# Fitting an antibody to a tryptophan loop on a DUF4873 protein

A tryptophan sits beside a proline in a short loop between two strands of our target, a DUF4873 domain-containing protein from Mycobacteriaceae. Nearby strands carry a methionine, a phenylalanine and several arginines. What should an antibody Fv offer such a surface?

Target sequence: MNPVYDGPATIRVNDAVHGARVRLTGHLDPIDGRYHWRGMVFDCHIDATLRLPQQVSVSIGDRTSNGQLTETTPWGTHGVSGVGVPPYAVD

Starting design: VH: QVQLQESGPGLVKPSQTLSLTCSFSGFSESPDSVPLGWIRQPSGKGLEWLAHILSYGRTSYNPSLKSRLTISKDTSKNQVSLKITSVTAADTAVYFCAHMSIELMGIDYWGQGTLVTVSS VL: DIQMTQSTSSLSASVGDRVTITCRASQSISNYLNWYQQKPGKAVKLLIYYADSLYSGVPSRFSGSGSGTDYTLTISSLQQEDFATYFCQQDYGRSVTFGQGTKLEIK

Nothing here is measured; every structure and outcome is computed. Residues are numbered sequentially along each chain, not by an antibody convention, and each step starts from the best design so far.

## The heavy-chain CDR3 and its neighbours

Step 1. Heavy-chain S101 only grazes target W75, and light-chain Y92 only grazes target T73. Would S to N at heavy-chain position 101, with Y to W at light-chain position 92, give us a better binder?

Prediction: Yes, a better binder, and we keep both mutations. Heavy-chain N101 stays marginal and heavy-chain I107 leaves target W75, but light-chain W92 now rests against target M40. A broad indole suits methionine and may explain the gain, though neither mutation is tested alone.

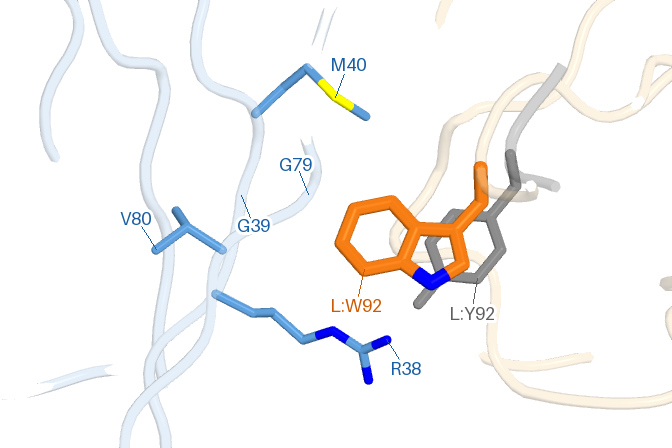
Y to W at light-chain position 92, with the old side chain gray, the new one orange, and target residues including R38, G39 and M40 blue. Throughout, dashed lines are the polar contacts of just the one model drawn; only those that persist from model to model count as bonds in the text.

Step 2. Consider heavy-chain E to D at position 103 and M to Y at position 105. The glutamate forms salt bridges with target R21 and R23, and the methionine touches target M40, F42 and W75. Does the pair raise, lower or preserve binding?

Prediction: It lowers binding. The tyrosine keeps that packing and adds hydrogen bonds to target T73 and T77, but the aspartate retains only a backbone hydrogen bond to target R23. The shorter acid may fail to reach the arginines' charges.

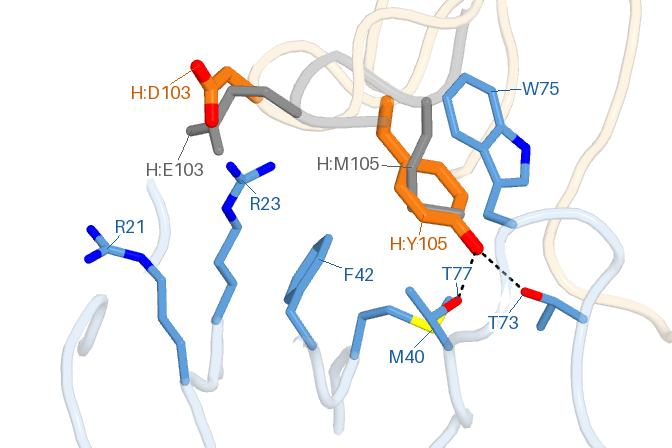
Heavy-chain E to D at position 103 and M to Y at position 105, near target R21, R23, F42 and W75.

Step 3. Heavy-chain N101 brushes target W75, and light-chain S28 has no lasting contact. Does N to P at heavy-chain position 101, with S to L at light-chain position 28, hurt or help binding?

Prediction: It hurts. The proline gains a backbone hydrogen bond to target W75 and the leucine finds no partner, while heavy-chain E103 loses its salt bridge to target R23. Proline's restricted backbone may reshape the loop.

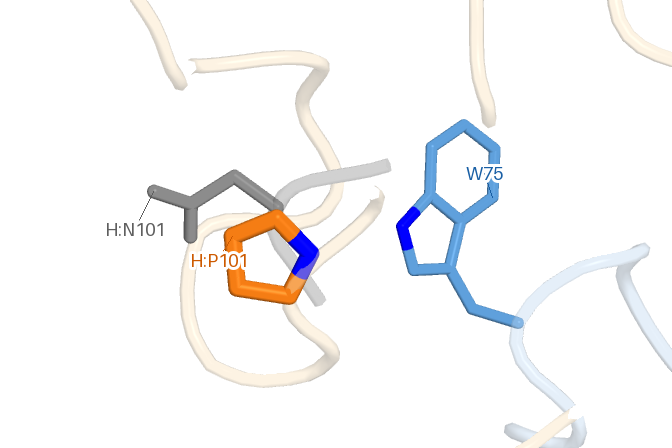
N to P at heavy-chain position 101, beside target W75.

Step 4. Heavy-chain I102 touches target W75, heavy-chain L104 has no settled partner, and heavy-chain M105 covers target M40, F42 and W75. Would I to T at position 102, L to E at position 104 and M to L at position 105 give us a better binder?

Prediction: Yes, and all three carry forward. Heavy-chain E104 takes over the salt bridges to target R21 and R23 from heavy-chain E103, along with the backbone bond to target R23, despite lying near the negative target D6. The threonine still touches target W75, and the new leucine meets target F42 and W75. The acid may be better placed here, but we cannot divide the credit.

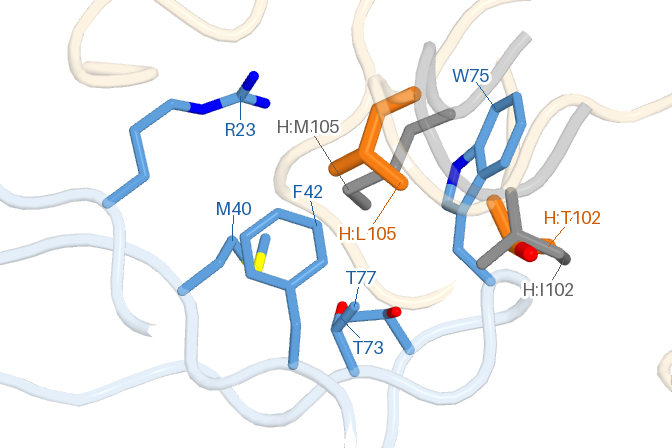
Heavy-chain I to T at position 102 and M to L at position 105, near target M40, F42 and W75.

Step 5. Consider L to P at heavy-chain position 105 and D to S at light-chain position 91. The leucine lies against target F42 and W75, and the aspartate touches and hydrogen-bonds to that tryptophan. Is binding raised, lowered or preserved?

Prediction: It is greatly lowered. No reliable bound arrangement emerges, so new contacts are unknown. Disturbing two partners of target W75 at once is a plausible cause.

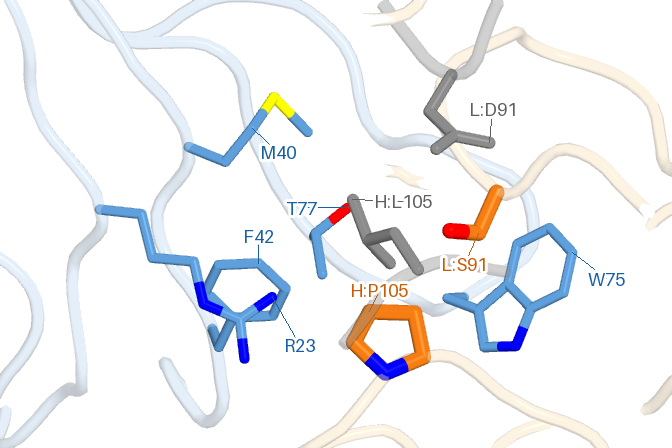
L to P at heavy-chain position 105 and D to S at light-chain position 91, near target F42 and W75.

Step 6. In the heavy chain, R58 touches target T72, E104 pairs with target R21 and R23, and L105 meets target F42 and W75. Do R to N at position 58, E to Q at position 104 and L to M at position 105 hurt or help?

Prediction: Neither, so the best design so far stands. The asparagine loses contact and the glutamine keeps only the backbone bond, while the methionine adds target M40 and light-chain S28 bonds to target R38. Either the salt bridges contribute little or the gains offset them.

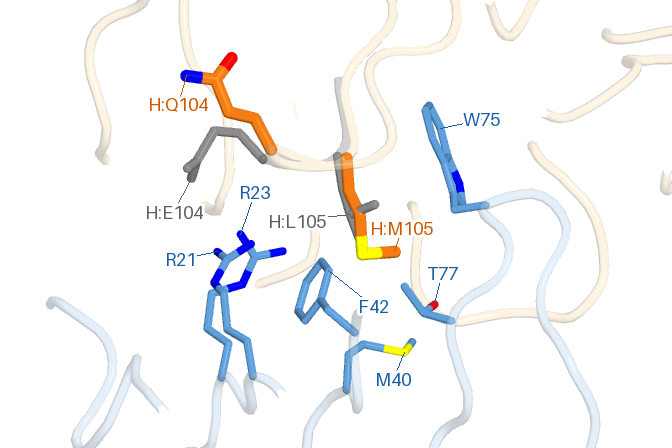
Heavy-chain E to Q at position 104 and L to M at position 105, near target R21, R23, M40 and F42.

## The light-chain loops and the target's strands

Step 7. Light-chain Y32 lies over target R23, G39 and M40, hydrogen-bonding to the backbone of the first and last, while light-chain D91 bonds to target W75. Would Y to L at position 32 and D to Q at position 91 give us a better binder?

Prediction: No, a far worse one, with no dependable model of the complex. Leucine has no hydroxyl to offer the target backbone, although the glutamine may also be responsible.

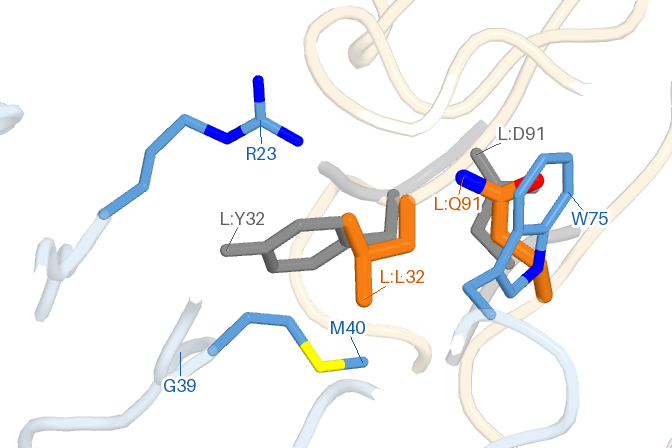
Light-chain Y to L at position 32 and D to Q at position 91, laid onto the earlier design's pose beside target R23, G39, M40 and W75.

Step 8. Consider E to S at heavy-chain position 104 and S to R at light-chain position 95. The glutamate engages target R21 and R23, and the original serine skims target P74. Does this raise, lower or preserve binding?

Prediction: It lowers binding sharply, and the antibody's placement becomes uncertain. Step 6 tolerates losing the same charge, so the small serine or the bulky arginine may be the trouble.

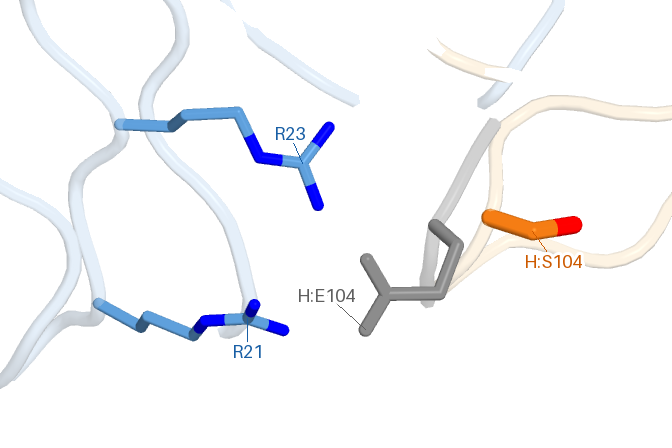
E to S at heavy-chain position 104, beside target R21 and R23.

Step 9. Light-chain W92 spans target R38, G39 and M40, while light-chain S95 skims target P74. Do W to M at position 92 and S to I at position 95 hurt or help?

Prediction: They hurt. The methionine reaches only target R38, the isoleucine adds no contact, and light-chain R94 loses its salt bridge to target E71. A flexible side chain seems a poor substitute for a flat ring over glycine.

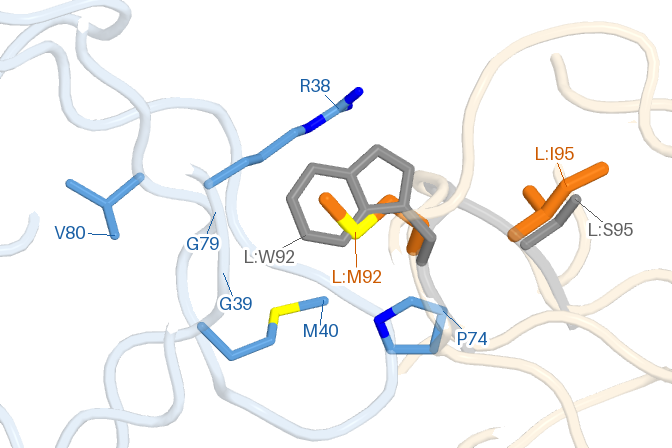
Light-chain W to M at position 92 and S to I at position 95, near target R38, G39, M40 and P74.

Step 10. Starting from those same contacts, would light-chain W to M at position 92 and S to W at position 95 give us a better binder?

Prediction: No, a far worse one, without a trustworthy pose. Only light-chain position 95 differs from step 9, so tryptophan fares worse there than isoleucine, perhaps through crowding near target P74.

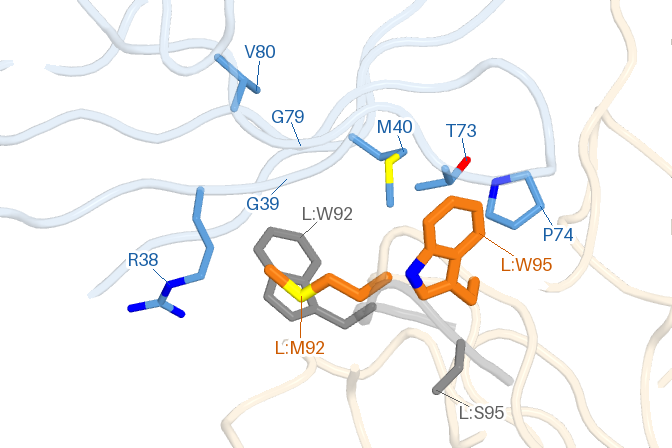
Light-chain W to M at position 92 and S to W at position 95, near target R38, M40, T73 and P74.

Step 11. Consider E to Y at heavy-chain position 104, with S to W at light-chain positions 28 and 30. The glutamate pairs with target R21 and R23; light-chain S28 grazes target R38, and light-chain S30 hydrogen-bonds to it. Is binding raised, lowered or preserved?

Prediction: It is lowered. The tyrosine keeps only the backbone bond, light-chain W28 has no steady partner, and light-chain W30 leans on target H27 and R38. The added packing apparently fails to repay the lost polar contacts.

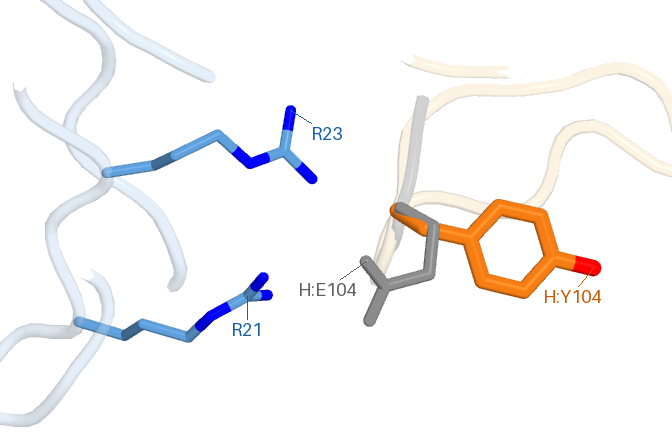
E to Y at heavy-chain position 104, beside target R21 and R23.

Step 12. Heavy-chain S60 touches target P74, light-chain Y32 bonds to the target backbone, and light-chain V96 meets target P74 and W75. Do S to F at position 60, Y to D at position 32 and V to W at position 96 hurt or help?

Prediction: They hurt badly. The phenylalanine spreads over target T72, T73, P74 and G76, and the tryptophan keeps the valine's partners. However, the aspartate loses contact and heavy-chain E104 loses its bridge to target R21. As in step 7, removing the tyrosine is a likely contributor.

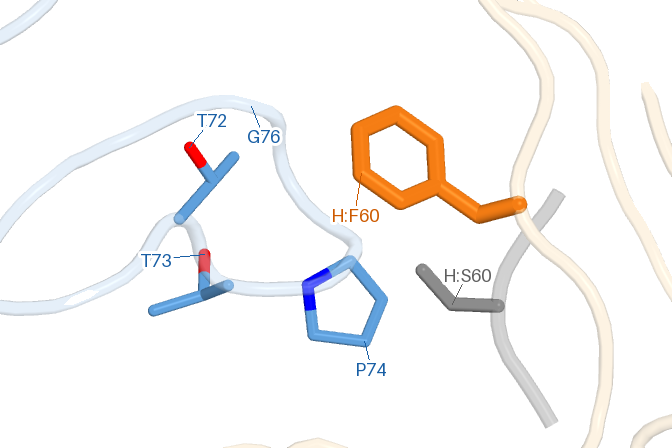
S to F at heavy-chain position 60, near target T72, T73, P74 and G76.

## The tryptophan pocket and its rim

Step 13. Heavy-chain H52 touches target P74 and bonds to its backbone, while heavy-chain M100 touches target W75. Would H to W at position 52 and M to A at position 100 give us a better binder?

Prediction: Yes, and this becomes the best design so far. The new tryptophan contacts both target P74 and W75, and the alanine still touches the latter. Heavy-chain S60 gains a bond to the target P74 backbone, while light-chain D91 loses its bond to target W75. The alanine may make room for the larger ring, though neither is tested alone.

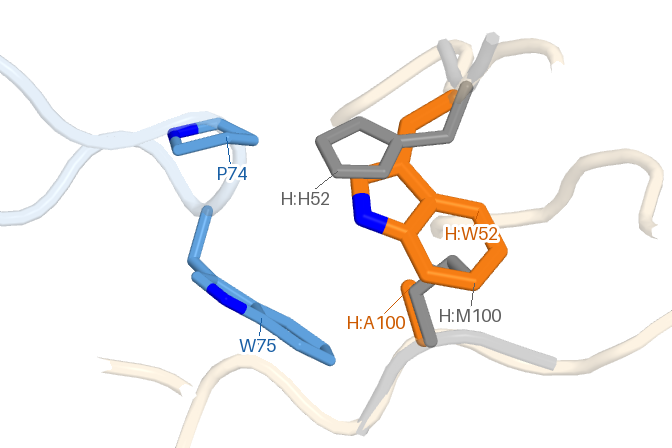
Heavy-chain H to W at position 52 and M to A at position 100, beside target P74 and W75.

Step 14. Consider light-chain Y to W at position 32 and D to E at position 91. The tyrosine bonds to the backbone of target R23 and M40, and the aspartate rests on target W75. Does the pair raise, lower or preserve binding?

Prediction: It lowers binding greatly. The tryptophan covers target G39 and M40 and the glutamate touches target W75, but the backbone bonds vanish. Aromatic packing alone seems insufficient, and the longer acid may add strain.

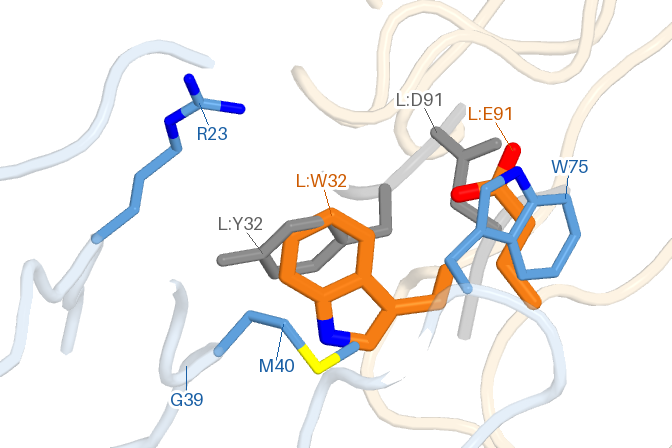
Light-chain Y to W at position 32 and D to E at position 91, near target R23, G39, M40 and W75.

Step 15. Heavy-chain L105 contacts target F42 and W75, and light-chain Y50 contacts target V4 and R23. Do L to V at position 105 and Y to T at position 50 hurt or help?

Prediction: They hurt severely. The valine makes no stable contact, the threonine touches target M1 instead, and heavy-chain A100 leaves target W75. Both replacements are probably too short for the original partners.

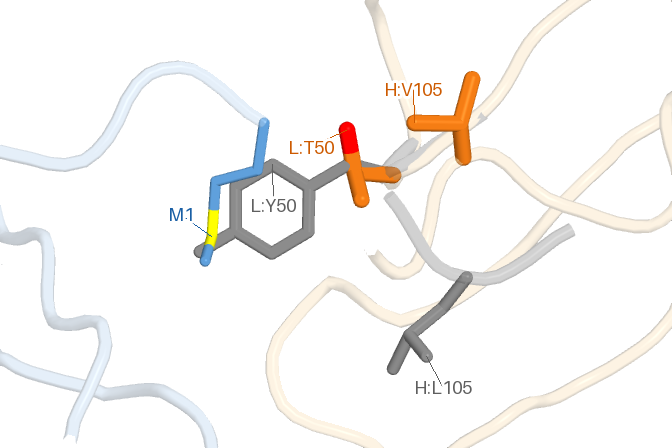
L to V at heavy-chain position 105 and Y to T at light-chain position 50, with target M1 and the old binder laid onto the new pose.

Step 16. Heavy-chain W52 covers target P74 and W75, and light-chain Y32 bonds to the target backbone. Would W to L at position 52 and Y to W at position 32 give us a better binder?

Prediction: No, a worse one. The leucine reaches only target P74, and the new tryptophan touches target R23, M40 and F42 without hydrogen bonds. Either loss could account for the decline.

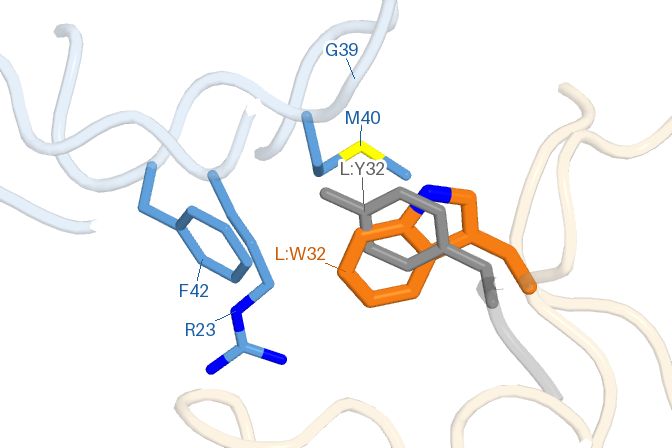
Y to W at light-chain position 32, near target R23, G39, M40 and F42.

Step 17. Consider E to A at heavy-chain position 103 and S to N at light-chain position 95. The glutamate makes a backbone hydrogen bond to target R21, and the serine grazes target P74. Is binding raised, lowered or preserved?

Prediction: It is roughly preserved, and we leave the design unchanged. Both contacts persist. A backbone bond needs no acidic side chain, which probably explains why alanine serves.

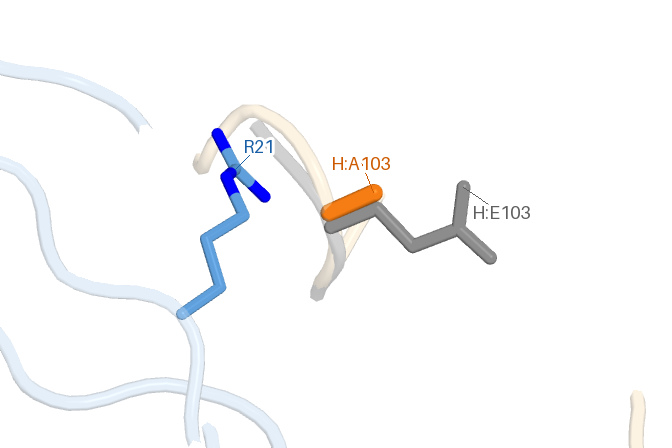
E to A at heavy-chain position 103, beside target R21.

Step 18. Heavy-chain W52 covers target P74 and W75, and light-chain W92 spans target R38, G39 and M40. Do W to H at position 52 and W to V at position 92 hurt or help?

Prediction: They hurt greatly. The antibody shifts, leaving the histidine on target W75 and the valine on target E71. The two large rings may together hold its orientation.

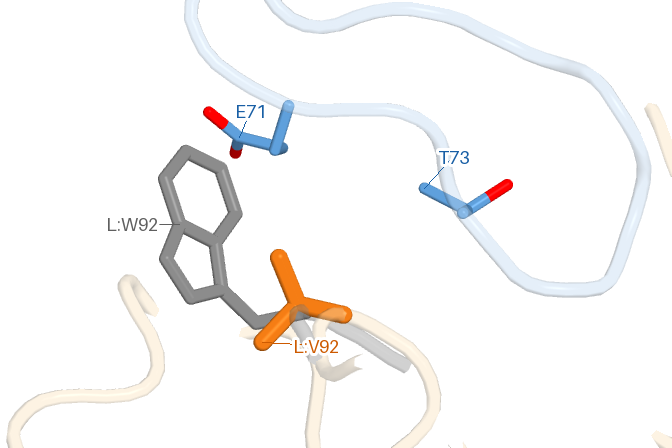
W to V at light-chain position 92, near target E71 and T73, with the old binder laid onto the new pose.

## The whole interface

The best design overall comes from step 13 and includes the mutations of steps 1 and 4. It is predicted to bind far better than the start, with a confidently modelled interface.

Final design: VH: QVQLQESGPGLVKPSQTLSLTCSFSGFSESPDSVPLGWIRQPSGKGLEWLAWILSYGRTSYNPSLKSRLTISKDTSKNQVSLKITSVTAADTAVYFCAHANTEELGIDYWGQGTLVTVSS VL: DIQMTQSTSSLSASVGDRVTITCRASQSISNYLNWYQQKPGKAVKLLIYYADSLYSGVPSRFSGSGSGTDYTLTISSLQQEDFATYFCQQDWGRSVTFGQGTKLEIK

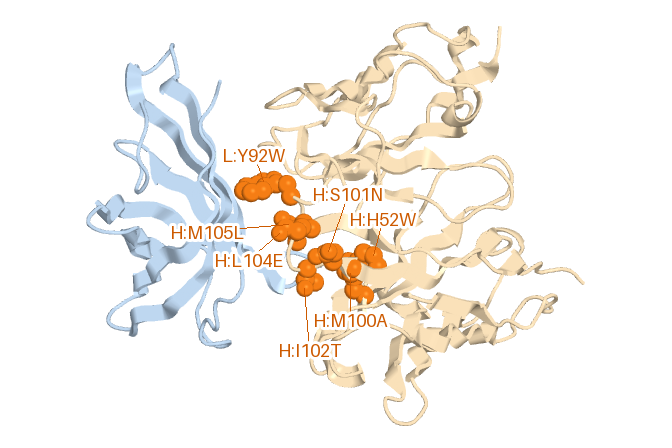
The final complex, with the target pale blue, the binder pale orange and side chains that differ from the start as orange spheres.

So what does this target want? The predictions favor a mostly nonpolar pocket around target P74 and W75, with tryptophan at heavy-chain position 52 paired with alanine at 100. Heavy-chain W49, L54, S60 and T102 and light-chain D91 and V96 complete the lining, while leucine or methionine at heavy-chain position 105 reaches both target F42 and W75.

Along the strands, they favor tyrosine at light-chain position 32 to bond with the target backbone, and tryptophan at light-chain position 92 to cover target R38, G39 and M40. Glutamate at heavy-chain position 104 suits target R21 and R23, although glutamine is tolerated in one combination. With that glutamate present, the acid at heavy-chain position 103 appears dispensable.

The predictions argue against replacing light-chain Y32, D91 or W92, putting proline or valine at heavy-chain position 105, and adding bulk at light-chain position 95. Because every step combines mutations, these preferences for single positions remain inferences.